# Edits to a minibinder against a bacteriocin immunity protein

The binder covers a largely helical surface of a bacteriocin immunity protein, where nonpolar and aromatic side chains lie among asparagines and charged residues. The binder itself is a helical miniprotein of 75 residues. All structures and effects on binding described here come from computational prediction, and none was measured in a laboratory.

Target sequence: MAEDEERIIRNKIEEIVNHDEKVNNNPELMEIFRIAYGRRDAGKPIQEVALALDKALAGYISSHNNNVPESILDLHQEVQNLSGI

Starting binder: DEILKEILEFLIELAGKVEDYEEFKKEAREKLEKLIKETKNPEVKKKLIRVYQTLEFMFRFGKRPTVDFLKALLQ

Backbone model:
Amino acid sequence: MAEDEERIIRNKIEEIVNHDEKVNNNPELMEIFRIAYGRRDAGKPIQEVALALDKALAGYISSHNNNVPESILDLHQEVQNLSGI
Amino acid sequence: DEILKEILEFLIELAGKVEDYEEFKKEAREKLEKLIKETKNPEVKKKLIRVYQTLEFMFRFGKRPTVDFLKALLQ
Repeated sequence: MAEDEERIIRNKIEEIVNHDEKVNNNPELMEIFRIAYGRRDAGKPIQEVALALDKALAGYISSHNNNVPESILDLHQEVQNLSGI
Repeated sequence: DEILKEILEFLIELAGKVEDYEEFKKEAREKLEKLIKETKNPEVKKKLIRVYQTLEFMFRFGKRPTVDFLKALLQ
């Protein structure tokens, strides 16, 4: 995954955290983002971070059925598209 | 347990009592840093660190936790 693609994903997460109250009031989802940012801040390769983020989002979606914010479904698809997953 | 209940009650009271965002962040950070330093139980310390890191992440985006968020985080 390239640096431009990383920036797209970061901007989408920032938009979600700032504007989607179903997400920013959800500690489980916010912790998913915190862990991803923390791994990247610690120097983990972007492809590794993206793979882990995809897996965490997929796990959340599968365990919450129809109770998943649309912004999370969109983010998950974008992460997969940009990461070649 | 008792320390986790203490921090939950502290943060809920702080969220309701302190309107200034910079003061809220300062008080939350100071209390959590103190409890993390003083706590000897490694499982409790690990949970306190998780709370601290999650709040710092919210602060990175200028967000203030709601009472419901705090209850869910520390359940």

At the start, the binder's third helix lays Phe57 against the target's Met30, Phe33, Arg34 and Tyr37, while the following loop and fourth helix reach target residues including Asn18, Asn25 and Pro27. Each design makes one edit to the incumbent, the best design so far, and is compared with it.

## The end of helix 3 and the adjoining loop

F61M, at the end of helix 3, leaves predicted binding about the same and is not kept. Methionine lies against the target's Glu14, Val17 and Tyr37 just as phenylalanine does, suggesting that a flexible nonpolar chain can replace the ring in this pose. Binder Lys63 loses contact with target Asn18 at no evident cost.

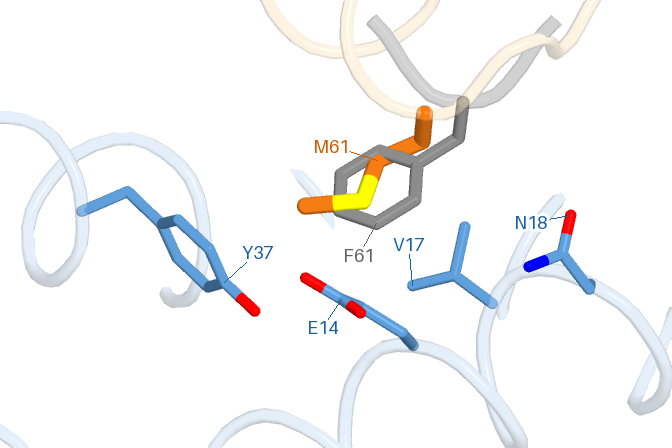
F61M is shown with the old side chain in gray, the new one in orange, and target Glu14, Val17, Asn18 and Tyr37 in blue. Each close-up shows one of several predicted models, with close polar atoms joined by dashes; a bond that most other predictions lack is treated as absent in the text.

The loop edit T66S scores level with the incumbent, so threonine stays. Both side chains carry a hydroxyl, and both residues hydrogen-bond to target Asn25. The extra methyl group of threonine appears to add little.

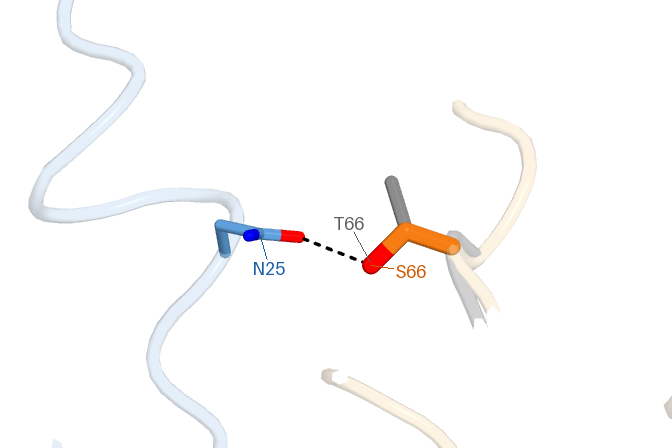
T66S is shown beside target Asn25.

## Helix 4 and the scaffold

D68N, in helix 4, comes out far behind in the prediction. Asp68 has no stable contact with the target, and the neutral asparagine only grazes its Glu21, Asn24 and Asn25. Some packing is gained elsewhere, but binder Gln53 and Thr54 lose their hydrogen bonds to target Arg34, which may outweigh it.

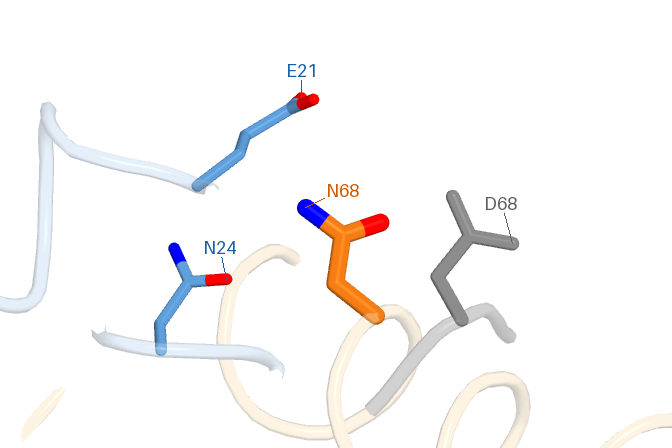
D68N is shown near target Glu21 and Asn24, with the old binder laid onto the new pose.

K26R, in helix 2, makes no appreciable difference to predicted binding and is set aside. The edit preserves the positive charge, and neither side chain holds a contact with the target.

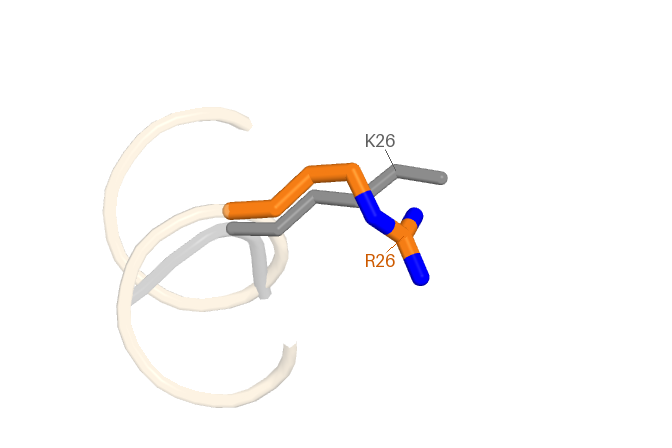
K26R is shown with no target residue close enough to draw.

With F69S in helix 4, predicted binding is stronger, and this design becomes the incumbent. Phenylalanine rests against the target's Asn25, Asn26, Pro27 and Met30, whereas the small serine hydrogen-bonds to the backbone of Asn25. Binder Thr54 gains packing against target Pro27 and a hydrogen bond to Glu31, while binder Arg60 leaves target Tyr37 and the like-charged Arg10. Removing the ring plausibly lets the binder settle better around this partly polar patch.

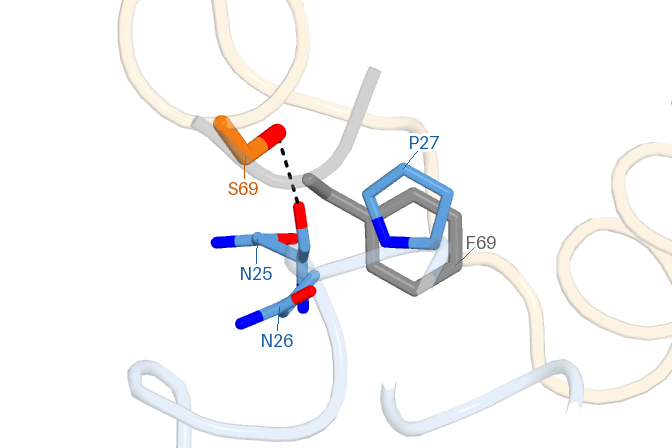
F69S is shown with target Asn25, Asn26 and Pro27, the old binder superimposed on the new pose.

## The loop and the middle of helix 3

The predicted effect of the loop edit P65A is strongly negative. In the incumbent, binder Pro65 sits against target Pro27, but alanine only brushes target Val17 and Asn18. The pose shifts, and binder Gln53 loses its hold on target Arg34. Proline restricts the backbone, so it may supply loop shape as well as a nonpolar contact.

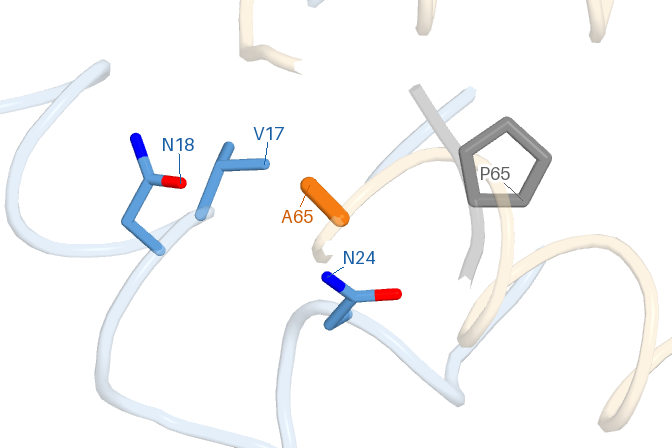
P65A is shown with target Val17, Asn18 and Asn24, the old binder laid onto the new pose.

M58Y, in helix 3, is expected to hurt considerably. Methionine fits against the target's Asn25, Pro27 and Met30. Tyrosine keeps Met30 and hydrogen-bonds to the backbone of target Asn24, but neither it nor binder Thr54 retains the packing against Pro27. The rigid ring seems too bulky for the fit that methionine allows.

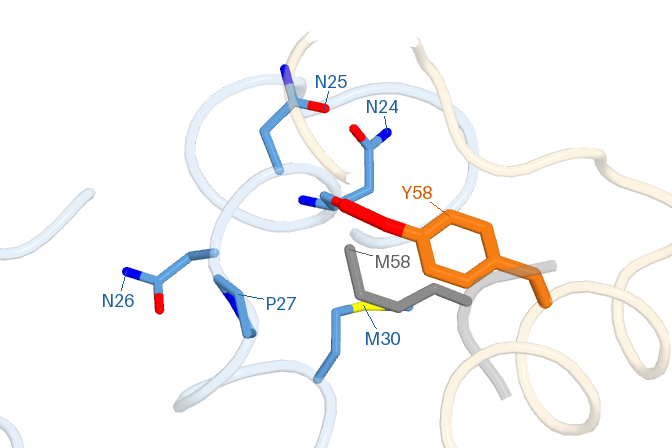
M58Y is shown among target Asn24, Asn25, Asn26, Pro27 and Met30.

Also in helix 3, Q53Y scores far below the incumbent. Glutamine both lies against target Arg34 and hydrogen-bonds to it, as suits an amide beside a guanidinium group. The tyrosine design yields no reliable pose, so its contacts cannot be read.

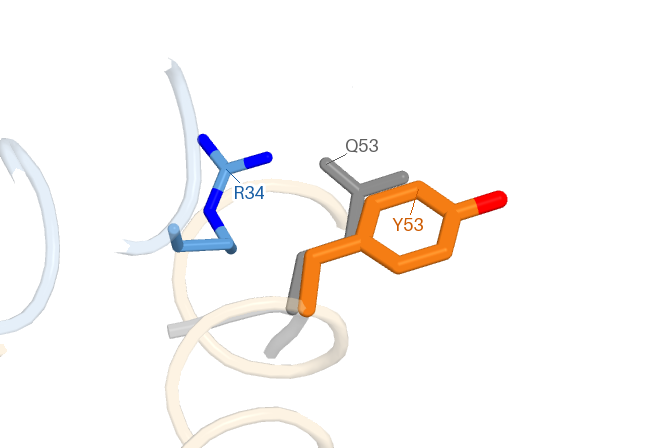
Q53Y is shown beside target Arg34.

Predicted binding is much weaker with R64K, in the loop. Arginine only skims target Asn25, and lysine makes no lasting contact, so the local change explains little. The pose nevertheless shifts, breaking the hydrogen bond from binder Gln53 to target Arg34 and separating binder Thr54 from target Pro27.

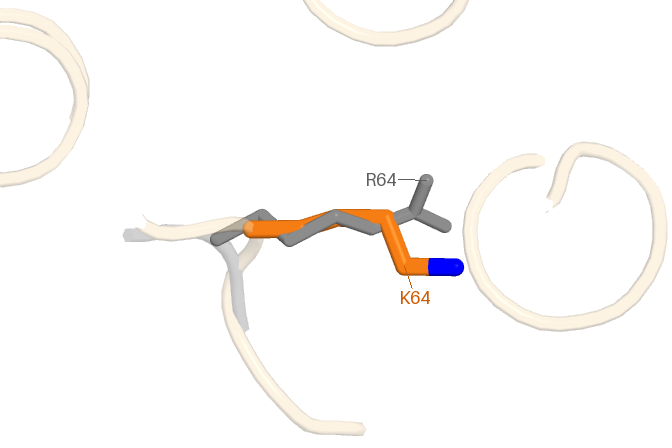
R64K is shown with the old binder laid onto the new pose and no target residue near enough to draw.

Q53R, in helix 3, falls far behind in the prediction. No trustworthy pose emerges. Replacing the neutral partner of target Arg34 with another positive charge could cause repulsion, but uncharged tyrosine also fares badly, which points to the loss of glutamine's particular fit.

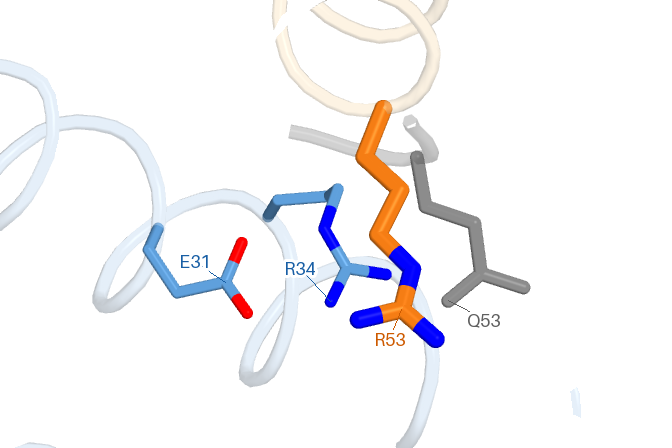
Q53R is shown with target Glu31 and Arg34.

L55F, in the same helix, scores above the incumbent and is carried forward with F69S. Leucine has no persistent target contact, and phenylalanine makes only a glancing one with Pro27, while binder Thr54 loses its hydrogen bond to target Glu31. These contacts do not explain the gain, although the larger ring might improve packing within the binder.

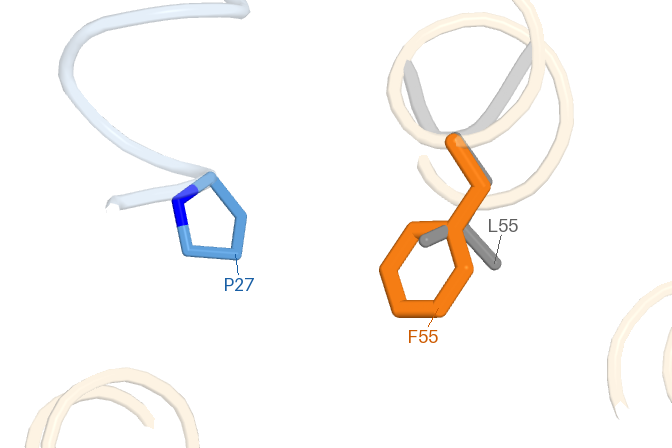
L55F is shown near target Pro27.

## The interface margins and the scaffold

On this incumbent, F61M at the end of helix 3 has a large negative predicted effect. Phenylalanine now contacts only target Val17, and methionine adds Glu14, Tyr37 and a hydrogen bond from its backbone to Asn18. However, the pose shifts, and binder Thr54 loses its packing against target Pro27 and Glu31. The same edit is neutral in the starting design, so its cost probably comes from disturbing the newer arrangement.

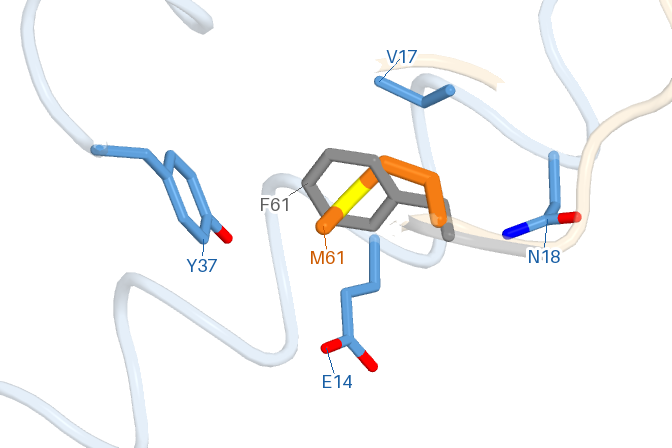
F61M is shown with target Glu14, Val17, Asn18 and Tyr37, the old binder superimposed on the new pose.

L70F, in helix 4, is expected to hurt badly. Leucine lies just within reach of target Pro27, and the phenylalanine design cannot be placed with confidence. Crowding by the larger ring is possible, but no contacts are available to confirm it.

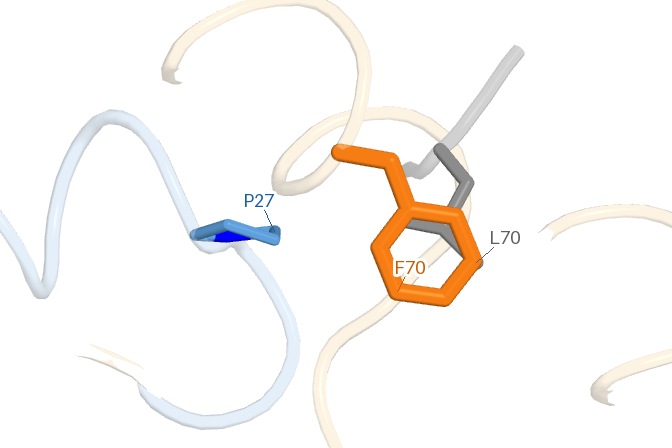
L70F is shown near target Pro27, with the variant laid onto the earlier design's pose.

I7A, in helix 1, comes out about even in the prediction and is not adopted. Neither residue engages the target, and the scaffold appears to tolerate the smaller side chain.

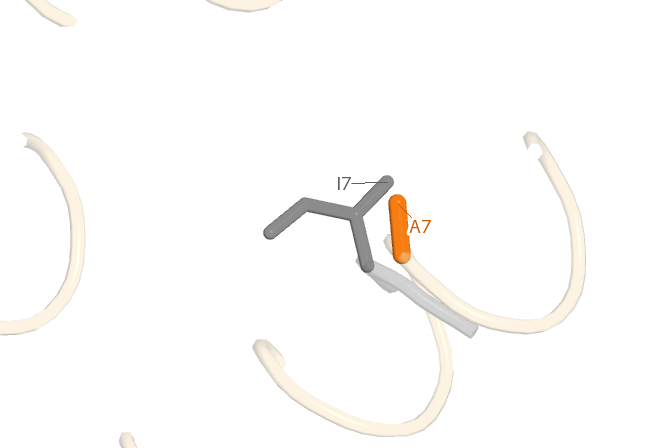
I7A is shown with no target residue within drawing distance.

Applied to the current incumbent, D68N in helix 4 again scores far below it. Neither residue has a steady partner on the target, so direct contacts give no explanation. The loss in both backgrounds suggests a role for the negative charge, perhaps in stabilizing the start of the helix.

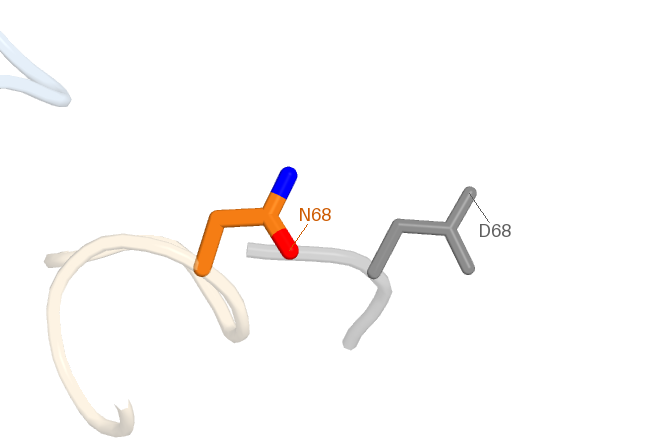
D68N is shown with the old binder laid onto the new pose and no target residue close enough to draw.

## Helix 3 opposite target Arg34

Q53K makes predicted binding much weaker, and the incumbent stands. Lysine still lies along target Arg34 but loses the hydrogen bond, consistent with a charged amine that cannot accept one. Together with tyrosine and arginine, it suggests that this position needs the size and hydrogen-bonding geometry of glutamine.

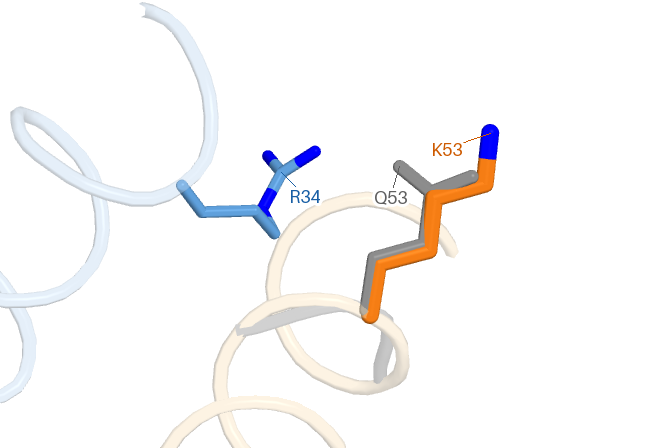
Q53K is shown beside target Arg34.

## The whole interface

The best design carries F69S and L55F. It comes out ahead of the start in the prediction, with a confidently modelled interface.

Final binder: DEILKEILEFLIELAGKVEDYEEFKKEAREKLEKLIKETKNPEVKKKLIRVYQTFEFMFRFGKRPTVDSLKALLQ

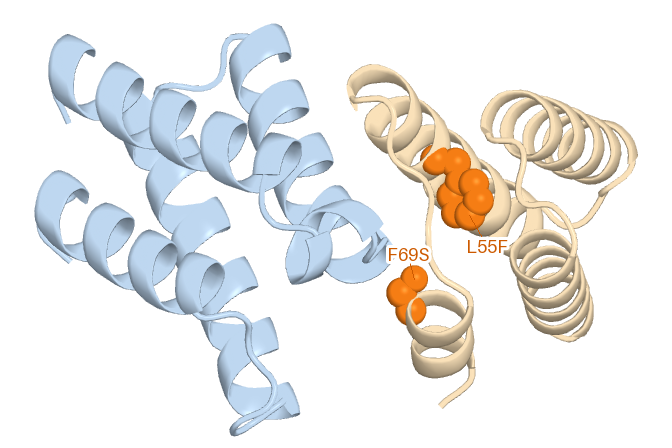
The final complex is shown with the target in pale blue, the binder in pale orange, and the L55F and F69S side chains as orange spheres.

The predictions favor an interface carried by helix 3. Aromatic Phe57 covers the target's Met30, Phe33, Arg34 and Tyr37, and Arg50 forms a salt bridge with target Glu31, although no edit tests either binder position. Neutral, polar Gln53 and Thr54 hydrogen-bond to target Arg34, and Phe61 meets target Val17. Around target Pro27, the preferred arrangement gathers binder Thr54, flexible Met58, rigid Pro65 and nonpolar Leu73. Nearby, the binder does better with a small serine at position 69, bonded to the backbone of target Asn25, and with phenylalanine at 55.

The predictions disfavor aromatic rings at binder positions 53, 58 and 70, positive charge at 53, and alanine at 65. They also favor keeping Arg64 and Asp68, despite their scant target contact. Added contacts are no guarantee of improvement: several designs that score far lower restore the contacts of binder Arg60 with target Tyr37 and Asp41, yet bring it near target Arg10 and pull binder Thr54 off Pro27. The modelled preference is for preserving the fit around the target's Pro27 and Arg34.